Q: The target is a cytochrome c from Bacteroidota, possibly a single domain, and the binder is a nanobody.

Target: MTRNTCIFLLTSLFMMAGVAESCKETPYTQGKILYENFCENCHMRDGSGLEGLIPPLAGADFLKHNPEKIPCIIRKGLNEPIVVNGQTYDQEMSAVPNLSDFEITNVINYINSAWGNDYGYVKLEDVRRALEACPLYE

Starting design: QVQLVESGGGLVQAGGSLRLSCVVSGSVDNFIFMGWYRQAPGKQRELVAAIAENDKTHYVDSVKGRFTISKDNAKKTVYLQMNSLKPEDTADYFCNLLLNMSGPDNVWGQGTQVTVSS

Predicted structure:
């Protein structure tokens, strides 16, 4: 290759690397929008929560170990203490009742893959199954 | 309707102190936290400190050890004691109440300006 050809190829690789990083930040775009609208006010944009007050979603052992509980927490809220990363959180979480099963699935998959999380992919059918098993509350 | 009214802002020299107050009017049940946010010119609004109904608190790192949030339930007031003020603390300070109704709902005050001169 000539010197000019090598320079052009290096520029192309740099642009492709930039595109890859942009794509990494946008999987589950609908889930991100739902998070920003319904979750960010409490759990913060970076999923850090407020230590001692609002549990983190970023790096959270509770979410990693209890994926089957998350749909019901979103649909019905949470009014019992939980332990996240060795710390007890007993602040009540209100339900988010206006989200469909599909929207709940999207926001969970965003959370599970955001901020360095690797909690895994959740299927719509698994979310629906979990929601059918929620406690019967008004 | 719930309303928030801040007071206590002003001009202060670096190293000085201010105490912000935020009075809540109206009926408030089931709130998630009360908090103070700030917004410097050209910057996004950022959380400074929060206090839950059970008095648990949270502070951002830049104010830990200098700022103290507290509340008085009988007076329906939240306070921010700001000590060892720095020019970087210059901002509009907003009181916030995050309600636990049909999902989270923020109530904001109009803000109070804090200016820290060097």
């Amino acid at each position: 290759m000539t010197r000019n050809t090598c320079i052009f190829l290096l520029t192309s690789l740099f642009m492709m690397a930039g595109v890859a990083e942009s794509c990494k930040e946008t999987p589950y775009t609908q889930g991100k929008i739902l998070y920003e609208n319904f979750c960010e006010n409490c759990h913060m944009r970076d999923g850090s929560g407020l230590e001692g007050l609002i549990p983190p979603l970023a790096g959270a052992d509770f979410l990693k170990h209890n994926p089957e509980k998350i749909p019901c927490i979103i649909r019905k809220g949470l009014n019992e203490p939980i332990v996240v990363n060795g710390q007890t959180y007993d602040q009540e979480m209100s339900a988010v009742p206006n989200l469909s099963d599909f929207e709940i699935t999207n926001v969970i998959n965003y959370i599970n893959s955001a901020w360095g999380n690797d909690y895994g992919y959740v299927k719509l059918e698994d979310v629906r199954r979990a929601l059918e098993a929620c406690p019967l509350y008004e | 309707q719930v309303q928030l009214v801040e007071s206590g802002g002003g001009l202060v020299q670096a190293g000085g102190s201010l105490r912000l107050s935020c009075v809540v009017s109206g009926s408030v049940d089931n709130f998630i936290f009360m908090g103070w946010y700030r917004q410097a010119p050209g910057k996004q609004r950022e959380l400074v400190a929060a206090i839950a109904e059970n008095d648990k608190t949270h502070y951002v790192d830049s104010v830990k050890g200098r700022f103290t949030i507290s509340k008085d339930n009988a007076k329906k007031t939240v306070y921010l004691q700001m000590n060892s003020l720095k020019p970087e603390d210059t901002a509009d300070y907003f009181c916030n109440l995050l309600l636990n109704m049909s999902g989270p709902d923020n109530v904001w005050g109009q803000g109070t300006q804090v200016t820290v001169s060097s």

How does this design sit?

A: All structures and outcomes here are computed, not measured. Numbering is sequential along each chain, without an antibody scheme.

The binder's Phe33, Leu47, Ala52 and His58 cover the target's loop leucines, Leu50 and Leu53. Its Ile32, Leu98 and Pro104 rest against the target's helical Asn41 and Cys42. Binder Asn54 and Lys56 make polar contacts with target Asp90, and binder Asn100 with target Ser94.

Q: Trial 1 makes Ile32→Val and Phe33→Ser in CDR1, with Gly103→Trp in CDR3. Would you call the result stronger or weaker?

A: Far weaker, as predicted, with no reliable binding position. Shrinking the CDR1 side chains may strip cover from target Cys42, Leu50 and Leu53, but the bulky tryptophan could also contribute.

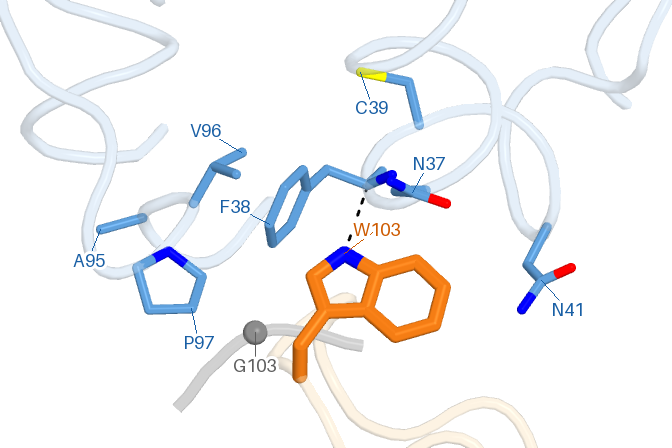
Gly103→Trp near target Asn37, Phe38 and Pro97, with the old side chain gray, the new orange and target residues blue. Throughout, dashed lines are the polar contacts of just the one model drawn; a bond that most other predictions lack is treated as absent in the text.

Q: How does trial 2, Leu98→Asn in CDR3, compare with the start?

A: Its predicted affinity is higher, making it the current lead. Leucine merely lies against target Asn41, whereas asparagine hydrogen-bonds to its backbone. That polar match apparently outweighs losing the bond between binder Asn54 and target Asp90.

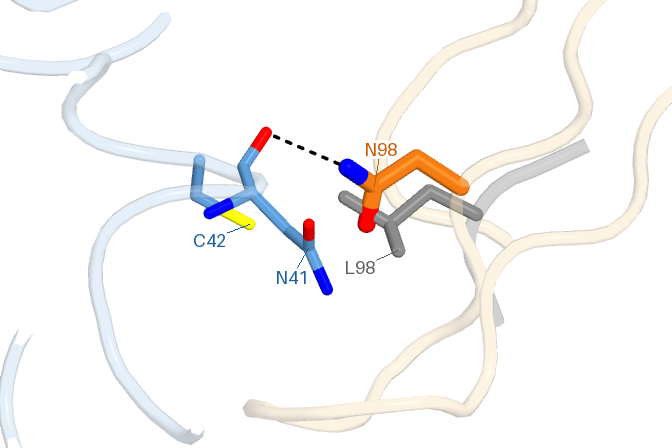
Leu98→Asn beside target Asn41 and Cys42.

Q: Evaluate trial 3, Asn100→Asp in CDR3: better, worse or equivalent?

A: Worse, by prediction. Aspartate keeps a hydrogen bond to target Ser94, but the one from the binder's backbone disappears. A negative charge may be unwelcome here.

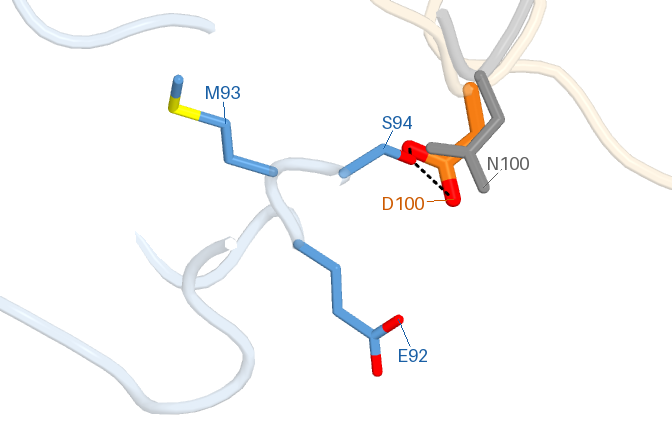
Asn100→Asp near target Glu92, Met93 and Ser94.

Q: Would trial 4, His58→Tyr in CDR2 with Asn100→Ser and Met101→Ser in CDR3, strengthen or weaken binding?

A: Modelled binding strengthens, and all three swaps carry forward. Tyrosine stays against target Leu50 but loses histidine's contacts with target Glu51. Binder Ser100 gives up hydrogen bonding to target Ser94, while Ser101 grazes a surface methionine never steadily reaches. These contacts don't explain the gain.

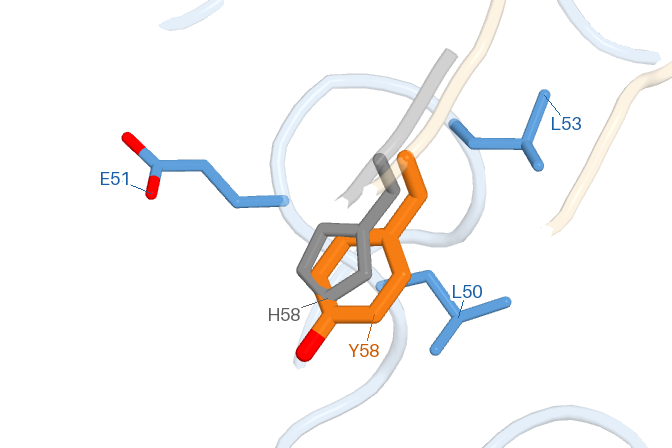
His58→Tyr beside target Leu50, Glu51 and Leu53.

Q: How does trial 5, Asn54→Gly in CDR2, compare with the current lead?

A: It falls short in predicted affinity. Light contact with target Asp90 and Gln91 vanishes, and binder Ser102 leaves target Pro97, although binder Tyr58 gains target Leu53. Glycine's flexibility may let the binder shift.

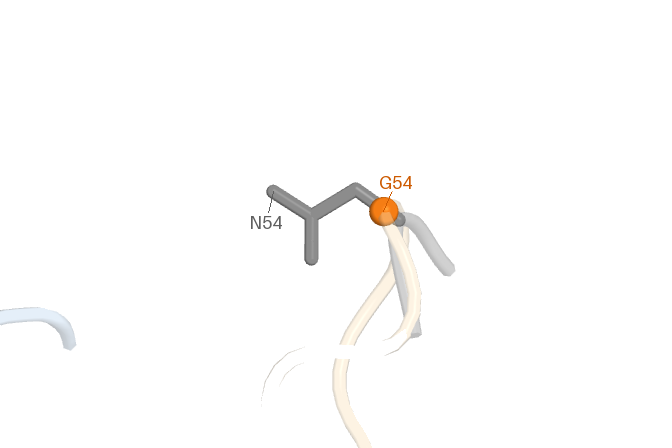
Asn54→Gly, with the old binder laid onto the new pose and no target residue close enough to draw.

Q: Evaluate trial 6: Phe31→Tyr in CDR1, Tyr58→Ala and Asn98→Leu.

A: A far worse binder in the prediction, with no dependable placement. Binder Phe31 has no steady contact to lose, so the likelier costs are removing the ring on target Leu50 and the amide bonded to target Asn41.

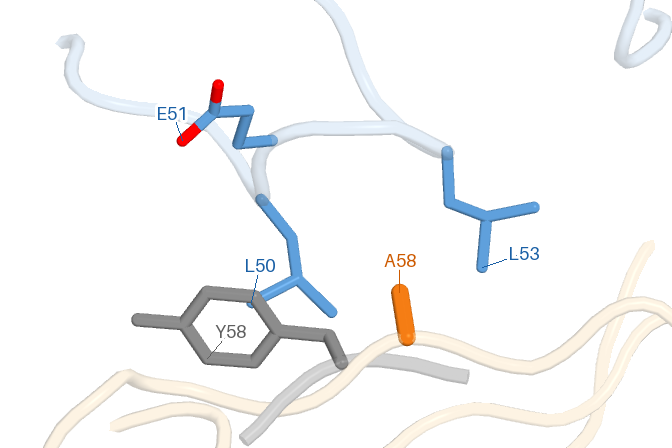
Tyr58→Ala near target Leu50, Glu51 and Leu53.

Q: Trial 7 makes Ser101→Pro, Ser102→Asp and Asn106→Gln in CDR3. Stronger or weaker?

A: Weaker, as computed. Proline settles against target Ser94 and glutamine hydrogen-bonds to target Asn41, both previously faint contacts, but aspartate loses serine's contact with target Pro97. Charge may suit that nonpolar ring poorly, though proline could also constrain the loop.

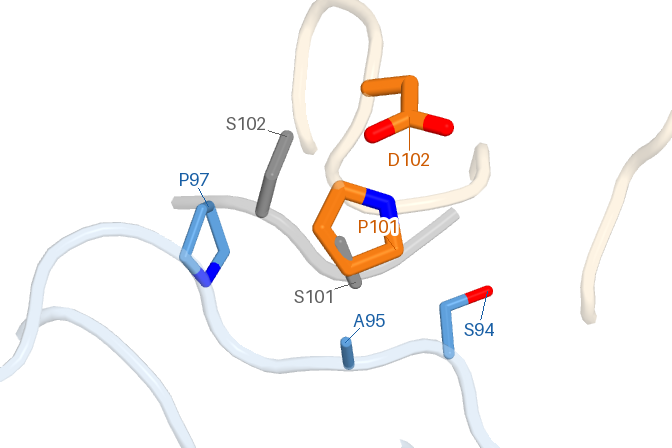
Ser101→Pro and Ser102→Asp near target Ser94, Ala95 and Pro97.

Q: How does trial 8 compare, with Ile32→Met, Ala52→Arg and Asn106→His, one in each CDR?

A: It is predicted to fall far short, and its position is uncertain. The binder's small Ala52 brushes target Leu53 and Gln91, where arginine may not fit. Replacing binder Ile32 could also disturb packing against target Cys42.

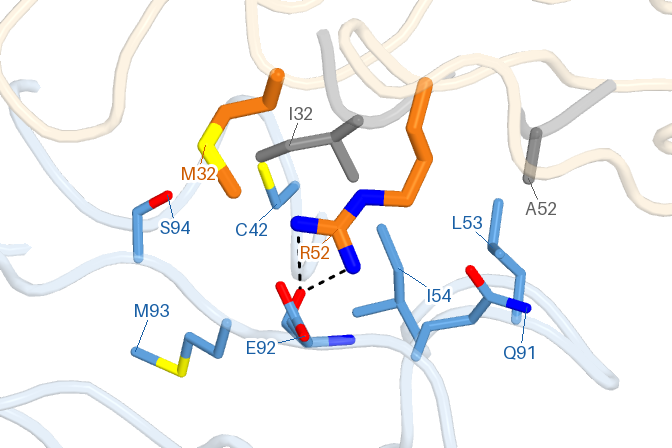
Ile32→Met and Ala52→Arg near target Cys42, Leu53 and Gln91.

Q: Judge trial 9, Ala52→Tyr, Tyr58→Arg and Asn98→Asp: better, worse or equivalent?

A: Far worse, as modelled, without a trustworthy pose. Bulk near target Leu53, charge beside target Leu50 and a carboxylate facing target Asn41's backbone are all plausible causes.

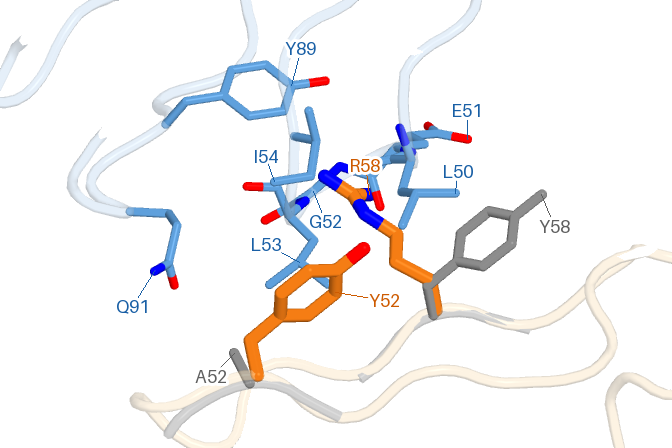
Ala52→Tyr and Tyr58→Arg, laid onto the earlier design's pose, near target Leu50, Leu53 and Gln91.

Q: Would trial 10, Phe33→Gln, Ser100→Thr and Ser102→Arg, bind more strongly or more weakly?

A: Much more weakly, by prediction, and no clear arrangement emerges. Polar or charged side chains may be poor partners for the target's nonpolar Leu50 and Pro97, but no swap is isolated.

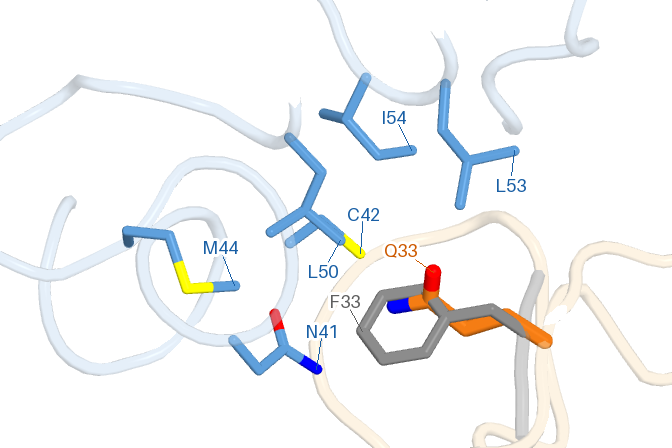
Phe33→Gln, laid onto the earlier design's pose, near target Leu50, Leu53 and Ile54.

Q: How does Tyr58→Leu alone, trial 11, compare with the current lead?

A: Its predicted affinity is far lower, and it cannot be placed reliably. Leucine is hydrophobic too, so covering target Leu50 seems to need a flat ring, which tyrosine and histidine both supply.

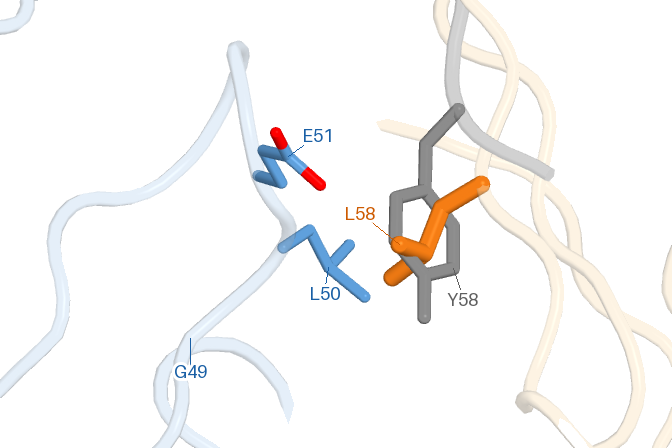
Tyr58→Leu near target Gly49, Leu50 and Glu51.

Q: Evaluate trial 12: Ala50→Ser and Ala52→Gly in CDR2, with Ser100→Asn.

A: Predicted binding is far worse, with the pose unresolved. Earlier leads tolerate Asn100, so suspicion falls on losing the alanines, whose methyl groups may fill small spaces by the target's leucines.

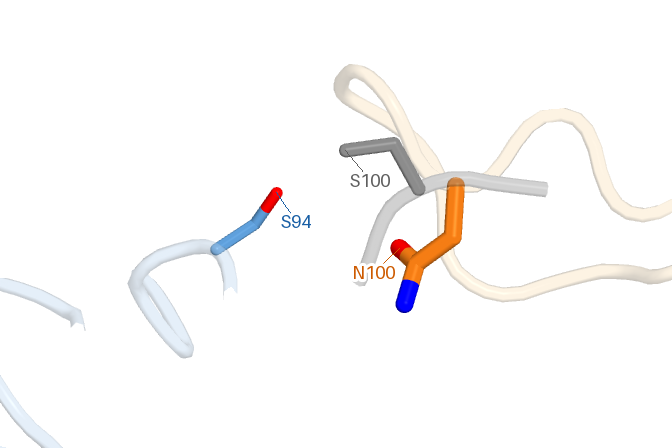
Ser100→Asn, laid onto the earlier design's pose, near target Ser94.

Q: Trial 13 combines Phe33→Met, Asn54→Glu and Ser102→Leu. Stronger or weaker?

A: Far weaker, as computed, with no convincing placement. It removes a ring from target Leu50 and may put like charges together at target Asp90. The new leucine's effect near target Pro97 can't be separated out.

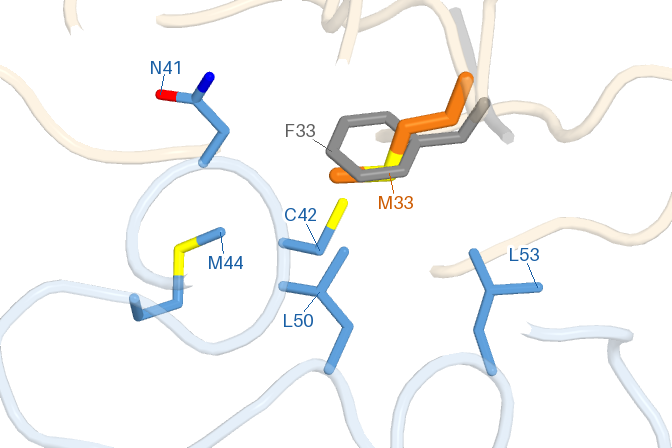
Phe33→Met near target Met44, Leu50 and Leu53.

Q: Where does trial 14, Asn54→Asp, Tyr58→Ile and Pro104→Tyr, stand against the current lead?

A: Far below it in predicted affinity, with uncertain contacts. Losing the ring at binder position 58 echoes trial 11, though charge near target Asp90 or bulk at target Asn37 may also matter.

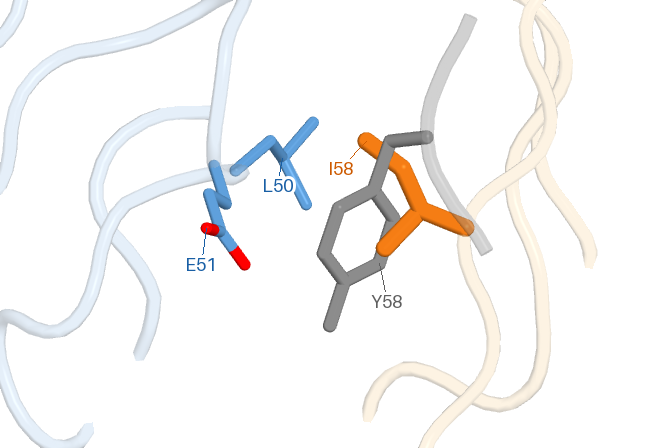
Tyr58→Ile near target Leu50 and Glu51.

Q: Evaluate trial 15: Ser102→Ile, Gly103→Lys and Pro104→Gly in CDR3.

A: A far better binder by prediction, and it becomes the current lead. Isoleucine keeps contact with target Pro97, and its backbone hydrogen-bonds to target Asn41. Lysine takes over proline's place against target Asn37, adding a backbone-to-backbone bond, while the new glycine has no steady contact.

Binder Ile32, Ser100 and Ser101 also gain hydrogen bonds to target Gln91, Asn41 and Phe38, respectively. Together the swaps probably reshape CDR3 so that its backbone fits the helix.

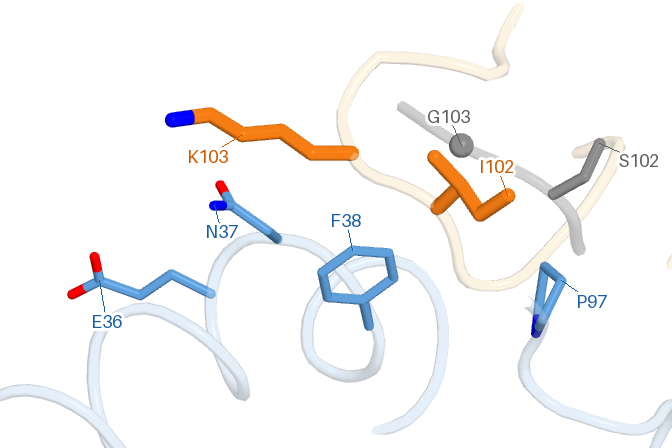
Ser102→Ile and Gly103→Lys near target Asn37, Phe38 and Pro97, with the old binder laid onto the new pose.

Q: Would trial 16, Phe33→Met, Tyr58→His and Asn98→Leu, make that design stronger or weaker?

A: Far weaker, as modelled. Methionine keeps target Leu50 but loses Ile54, while histidine still covers the target's leucines. Leucine cannot make asparagine's bond to target Asn41, and binder Ser100 loses its bond there too. That fits trial 2, though the cost may be shared.

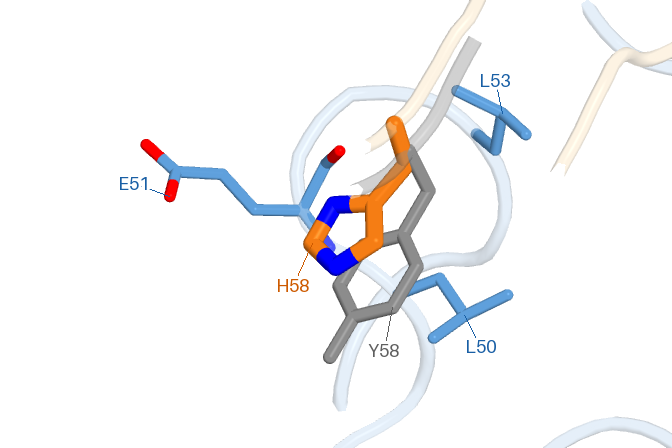
Tyr58→His beside target Leu50, Glu51 and Leu53.

Q: How does trial 17, Ile32→Met with Ala52→Met and Lys56→His in CDR2, compare?

A: It falls far short in predicted affinity. Binder residue 32 stays against target Cys42 but loses its backbone bond to target Gln91, which the larger residue 52 now touches. Histidine gives up lysine's salt bridge to target Asp90. Extra packing apparently cannot replace those polar links.

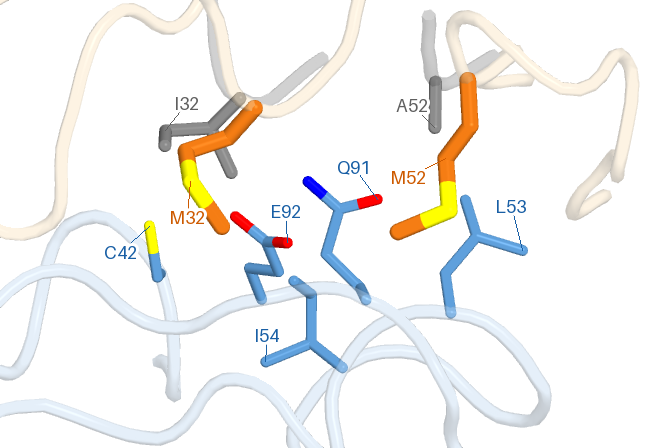
Ile32→Met and Ala52→Met near target Cys42, Leu53 and Gln91.

Q: Which design is best overall?

A: That of trial 15, predicted to bind far better than the start, with a confidently modelled interface. It carries His58→Tyr, Leu98→Asn, Asn100→Ser, Met101→Ser, Ser102→Ile, Gly103→Lys and Pro104→Gly.

Final design: QVQLVESGGGLVQAGGSLRLSCVVSGSVDNFIFMGWYRQAPGKQRELVAAIAENDKTYYVDSVKGRFTISKDNAKKTVYLQMNSLKPEDTADYFCNLNLSSIKGDNVWGQGTQVTVSS

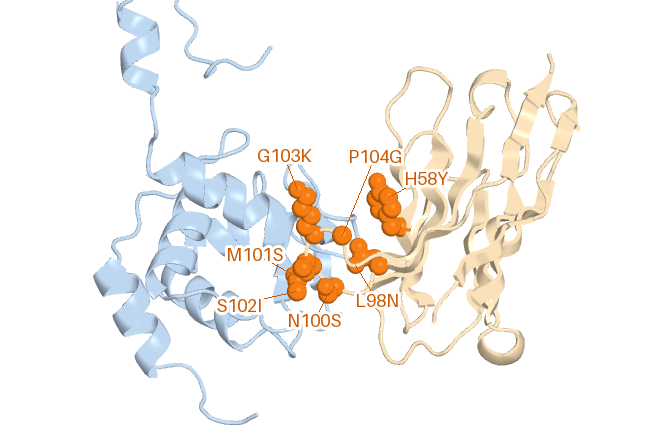
The final complex, with the target pale blue, the binder pale orange and side chains that differ from the start as orange spheres.

Q: What does this target want from a binder?

A: The predictions favor aromatic cover for the target's Leu50 loop, from binder Phe33 and Tyr58, supported by framework Leu47 and a small Ala52. Along the target's helix, they favor binder Ile32 against Cys42 and a hydrogen-bonding CDR3: neutral amides at 98 and 106, serines at 100 and 101, and Ile102, Lys103 and Gly104 as a set. Binder Lys56 and Lys64 supply positive partners for target Asp90 and Glu51.

On the binder, single swaps argue against leucine at 58 or 98, glycine at 54 and aspartate at 100. Combined swaps suggest, less firmly, avoiding bulk at 52 and keeping the ring at 33 and the charge at 56.